Student: The target is a Uma2 family endonuclease from Cyanophyceae, possibly one domain of it: MNLAPDFVIEIRSKNDSLAKLKAKMEEYISNGVQLGWLIDSKNQQAFVYRRDGSITQYPATAILSGEDVVPGFNLLLTKLL

The starting nanobody, numbered sequentially along its chain, is: QVQLVESVGGLVQPGDSLRLSCAASGPTNRLGAMAWFRQVPGKEREFVSHILGEDYTKYADSVEGRFTISRDSAKRTVYLQMNTLAPEDTAAYYCAASGKRIVFGRRAEDYDSWGQGTLVTVSS

Where do they meet?

Tutor: The structures and binding outcomes here are all computed, not measured. The binder's CDR3 runs along a target strand, with Ile102 and Phe104 forming backbone hydrogen bonds to target Ile9 and Phe7. Binder Leu52 and Tyr56 in CDR2 cover a hydrophobic patch around target Phe73, while Leu31 in CDR1 meets target Leu75 and Leu80.

Student: What happens with isoleucine in place of Leu52, leucine in place of Tyr56 and tryptophan in place of Arg101?

Tutor: This is predicted to be deleterious, and the binder has no reliable placement. In the parent sequence, Leu52 touches target Phe7 and Phe73, Tyr56 touches Val70, Pro71 and Phe73, and Arg101 in CDR3 touches Tyr28. Any of these fits could be disturbed.

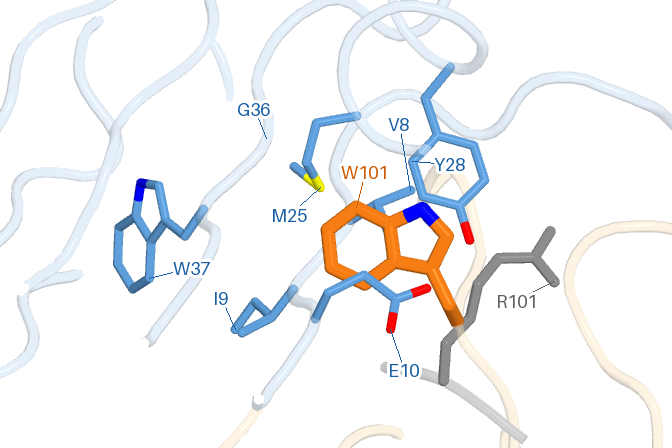
Tryptophan in place of Arg101, overlaid on the parent pose near target Glu10 and Tyr28, with old side chain gray, new orange and target blue. The close-ups each come from a single predicted structure, whose polar contacts are dashed; the text follows the consensus of the predictions, so the two can differ.

Student: And tryptophan in place of Val103, with asparagine in place of Asp110?

Tutor: The pair is predicted to be deleterious, leaving the pose uncertain. Both original CDR3 residues touch target Pro5, and Val103 also meets Val8. Tryptophan may be too bulky there, though its effect is not isolated.

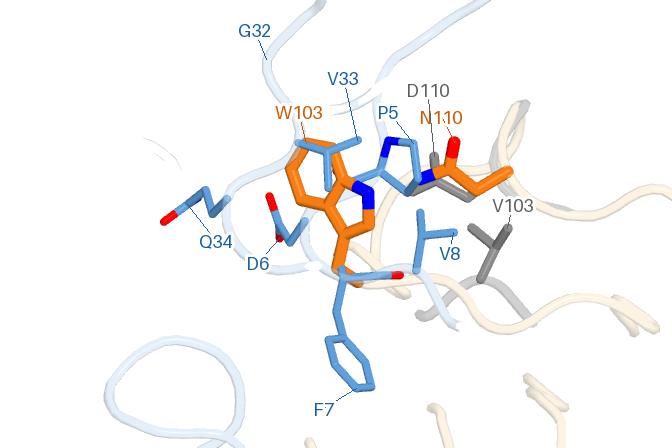
Trp103 and Asn110 overlaid on the parent pose, near target Pro5 and Val8.

Student: What about valine in place of both Arg101 and Ile102?

Tutor: That is predicted to be beneficial and becomes the parent sequence. Position 101 exchanges contact with target Tyr28 for Glu10, while Val102 keeps the backbone bond and contact with Ile9. Valine favors extended strands, which may suit this pairing, but neither mutation can be credited alone.

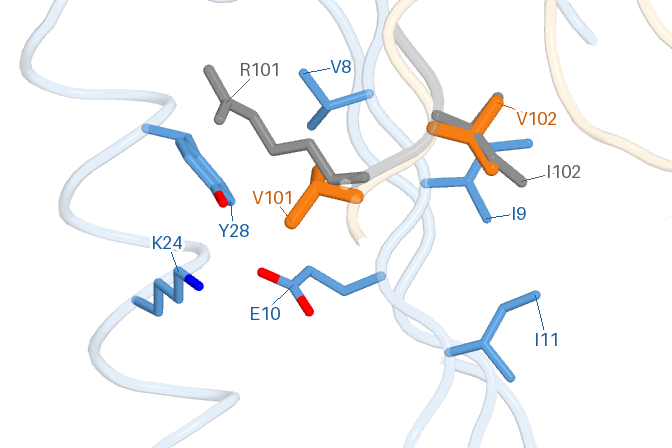
Valines at binder positions 101 and 102, with target Ile9, Glu10 and Tyr28.

Student: Then alanine in place of Val101?

Tutor: This single mutation is predicted to be beneficial and is carried forward. Alanine touches target Glu10 as valine does, so contacts don't explain the gain. Perhaps a methyl group fits more easily beside the strand.

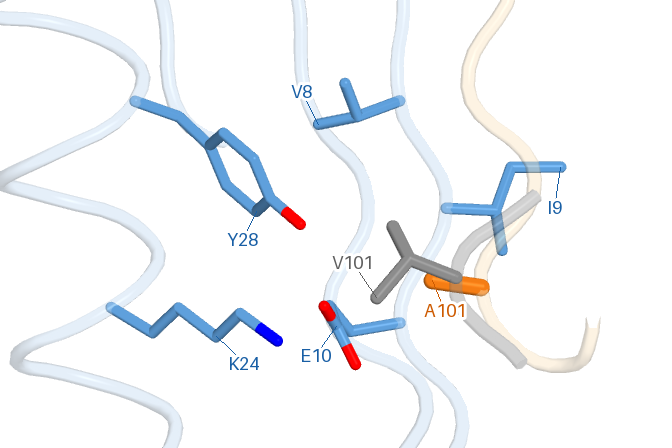
Alanine in place of Val101, near target Glu10 and Tyr28.

Student: How about phenylalanine in place of Tyr56 and glycine in place of Asp110?

Tutor: They are predicted to be strongly deleterious, with no dependable pose. In the current parent sequence, Tyr56 hydrogen-bonds to the backbone of target Val69, and Asp110 only grazes Pro5. Phenylalanine lacks tyrosine's hydroxyl and glycine may loosen CDR3; either could matter.

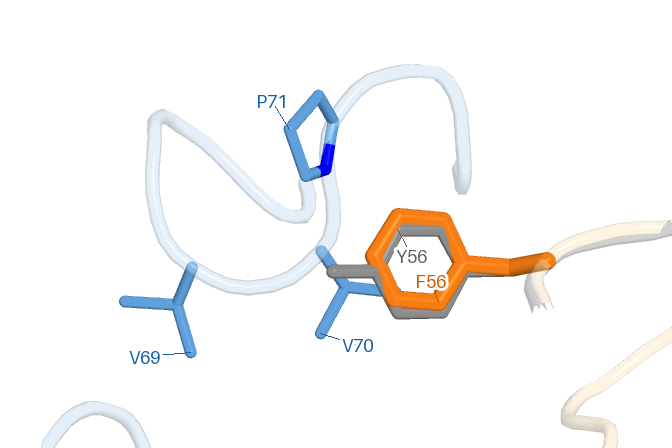
Phe56 overlaid on the parent pose, beside target Val69, Val70 and Pro71.

Student: Methionine in place of Leu52, leucine in place of Tyr56 and tyrosine in place of Arg107?

Tutor: The combination is predicted to be strongly deleterious, and the binder's position becomes unclear. It alters both CDR2 residues on the hydrophobic patch and removes the CDR3 arginine that touches target Leu3 and hydrogen-bonds to its backbone.

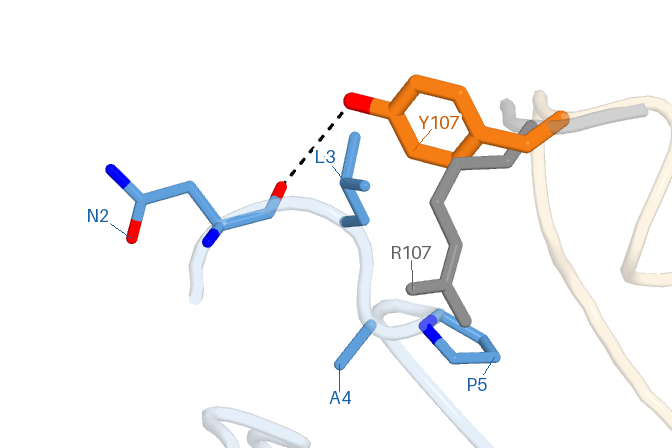
Tyrosine in place of Arg107, near target Leu3 and Pro5.

Student: What of phenylalanine in place of Leu31, valine in place of Ala33 and leucine in place of Phe104?

Tutor: This design is predicted to be beneficial and becomes the parent sequence. Phe31 meets target Leu75 and Leu80, where Leu31 most recently met Ile9 and Leu75. Position 33, also in CDR1, has no lasting target contact either way. Leu104 retains the backbone bonds to target Asp6 and Phe7 and still rests against Phe7. A better hydrophobic fit is plausible, but the credit cannot be divided.

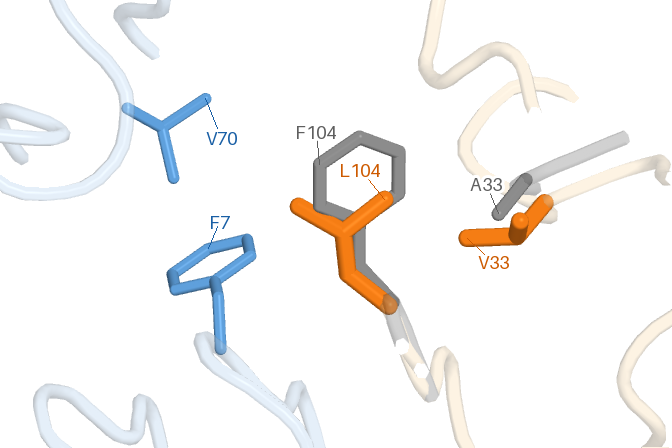
Leu104 and Val33 replacing phenylalanine and alanine, with target Phe7 and Val70.

Student: Tyrosine in place of Asn29, lysine in place of Ala101 and tyrosine in place of Val103?

Tutor: Together they are predicted to be strongly deleterious, and no convincing pose emerges. Asn29 in CDR1 only brushes target Ile11, and Ala101 brushes Ile9, Glu10 and Tyr28. Enlarging both 101 and 103 may crowd the strand pairing.

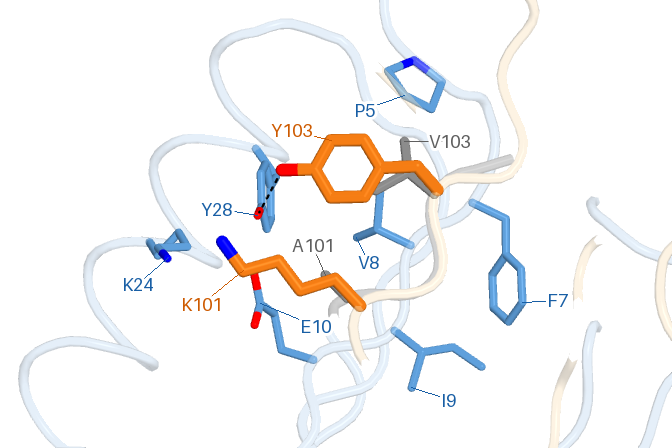
Tyr103 and Lys101 replacing valine and alanine, near target Pro5, Val8 and Glu10.

Student: Asparagine in place of Lys100, in CDR3?

Tutor: It is predicted to be neutral, and the parent sequence stays. Lysine's salt bridge with target Asp16 disappears, and asparagine finds no stable partner. The bridge therefore seems dispensable, perhaps because water competes for those charges.

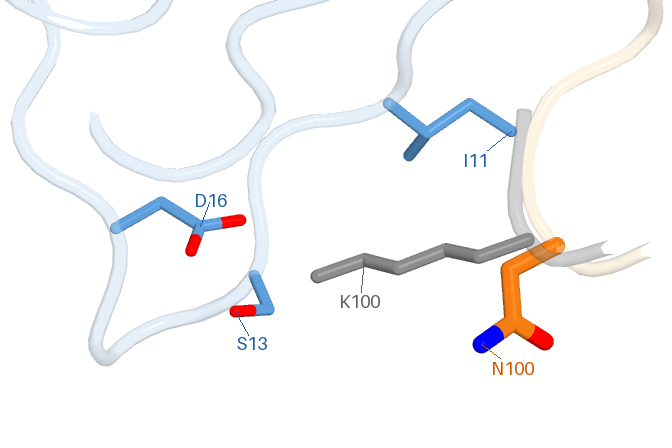
Asparagine in place of Lys100, near target Ser13 and Asp16.

Student: Leucine in place of Tyr56, aspartate in place of Val103 and lysine in place of Leu104?

Tutor: That set is predicted to be strongly deleterious, without a trustworthy pose. It puts charges where hydrophobic side chains meet target Pro5, Val8 and Phe7, and burying charge is generally costly. The tyrosine that bonds to target Val69 is gone too.

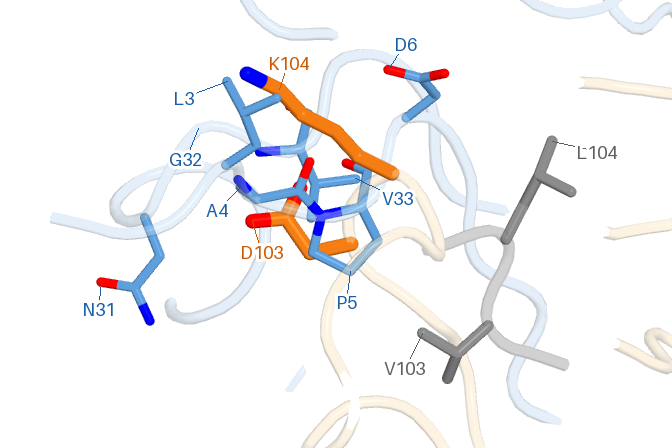
Lys104 and Asp103 overlaid on the parent pose, near target Pro5 and Asp6.

Student: Leucine in place of Lys100, glycine in place of Ala101 and valine in place of Leu104?

Tutor: These are predicted to be strongly deleterious, leaving the placement unresolved. Losing the bridge to target Asp16 is tolerated with asparagine, so it is an unlikely sole cause. Glycine may make the strand too flexible, or valine may reach target Phe7 poorly.

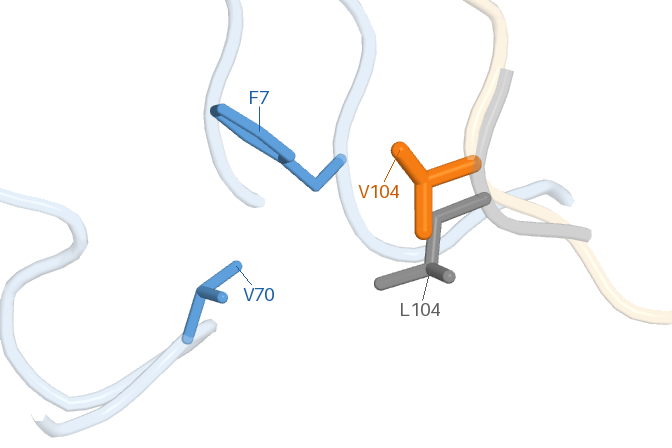
Valine in place of Leu104, with target Phe7 and Val70.

Student: Valine in place of Tyr56 and methionine in place of Leu104?

Tutor: Here too the change is predicted to be strongly deleterious, and the pose is doubtful. Valine offers neither a ring for target Val70 and Pro71 nor a hydroxyl for Val69. Methionine keeps a hydrophobic group for target Phe7 but is more flexible than leucine.

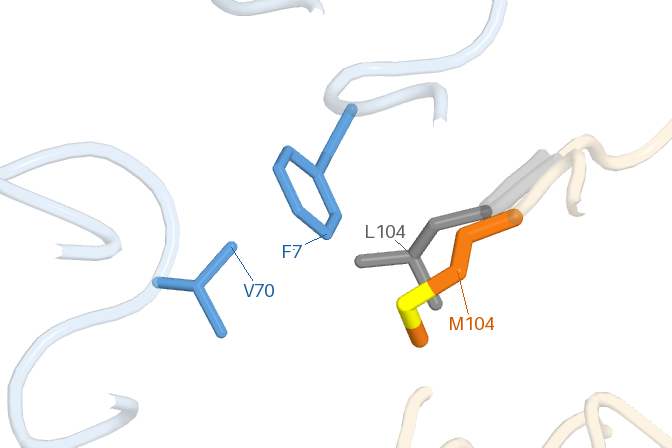
Methionine in place of Leu104, with target Phe7 and Val70.

Student: Aspartate in place of Lys100, isoleucine in place of Val102 and phenylalanine in place of Leu104?

Tutor: This is predicted to be strongly deleterious. Ile102 keeps its bond to target Ile9, but Phe104 bonds only to Phe7, losing Asp6. The bridge to target Asp16 and Tyr56's bond to Val69 also vanish, while binder Asp110 gains contact with Pro5. Repulsion between Asp100 and target Asp16 might contribute, as might the larger side chains.

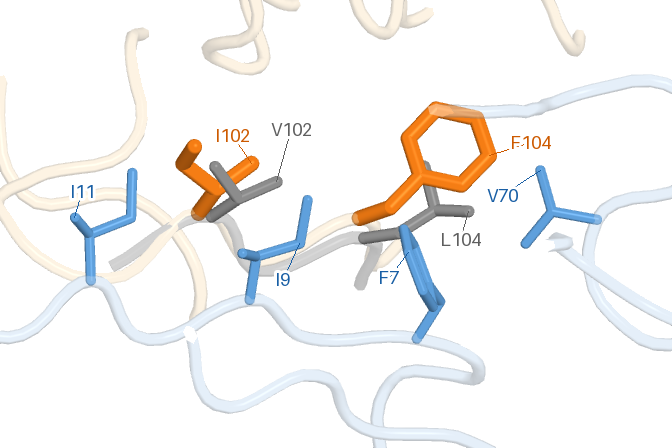
Phe104 and Ile102 replacing leucine and valine, with target Phe7 and Ile9.

Student: Phenylalanine in place of Tyr56 and arginine in place of Ala101?

Tutor: The two are predicted to be strongly deleterious. Phe56 still lies against target Val70 and Pro71 but loses the hydrogen bond to Val69. Arg101 brings positive charge close to target Lys24. Both are plausible penalties.

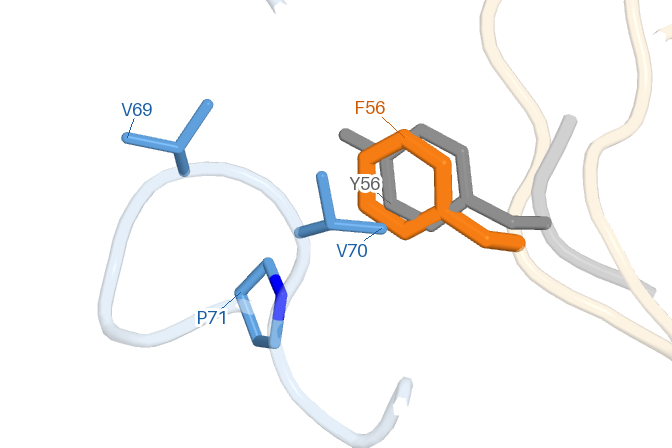
Phenylalanine in place of Tyr56, beside target Val69, Val70 and Pro71.

Student: Histidine in place of Lys100?

Tutor: It is predicted to be deleterious. The bridge to target Asp16 goes, with nothing lasting to replace it. Asparagine loses the same bridge at no apparent cost, so contacts don't explain the difference.

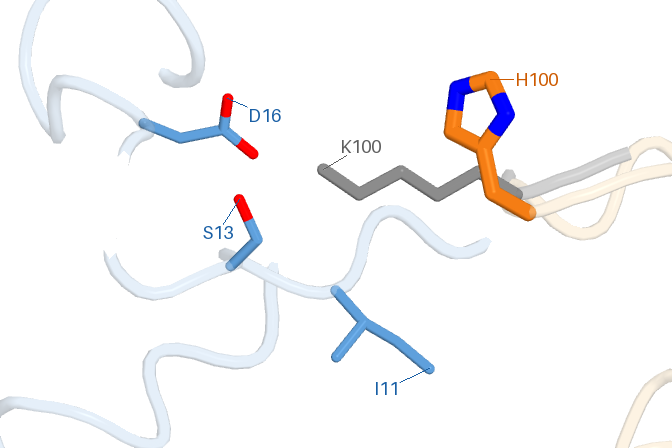
Histidine in place of Lys100, near target Ser13 and Asp16.

Student: Leucine in place of Val103?

Tutor: Even alone, this is predicted to be strongly deleterious. Leucine keeps target Pro5 and Val8 and adds Tyr28, while binder Leu104 gains Val70. More contact evidently need not help; valine's compact, beta-branched shape may suit the strand better.

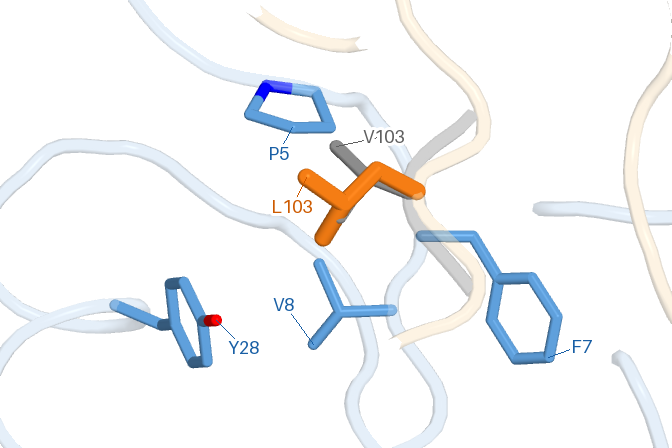
Leucine in place of Val103, among target Pro5, Val8 and Tyr28.

Student: Which design is best overall?

Tutor: The one carrying Phe31, Val33, Ala101, Val102 and Leu104: QVQLVESVGGLVQPGDSLRLSCAASGPTNRFGVMAWFRQVPGKEREFVSHILGEDYTKYADSVEGRFTISRDSAKRTVYLQMNTLAPEDTAAYYCAASGKAVVLGRRAEDYDSWGQGTLVTVSS

It is predicted to be far better than the start, with moderate confidence in its interface.

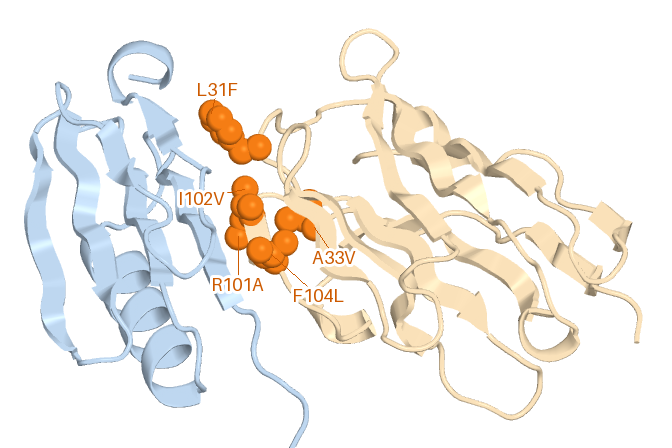
The final complex, target pale blue and binder pale orange, with side chains that differ from the start as orange spheres.

Student: So what does this target want from a binder?

Tutor: The predictions favor a CDR3 strand whose backbone pairs with target Asp6, Phe7 and Ile9, carrying modest hydrophobic side chains: alanine at 101, valine at 102 and 103, and leucine at 104. Around it, the best design has Phe31 against target Leu75 and Leu80, Leu52 against Phe7 and Phe73, and Arg107 bonding to Leu3. Tyr56 supplies a ring for target Val70 and Pro71 and a hydrogen bond to Val69. Every design replacing it fares worse, although always alongside other mutations. Position 100 accepts lysine or asparagine.

The predictions disfavor histidine at 100, leucine at 103 and, less certainly, bulky or charged replacements along positions 101 to 104. The evidence is clearest at 101 and 103, where single mutations favor the smaller side chain.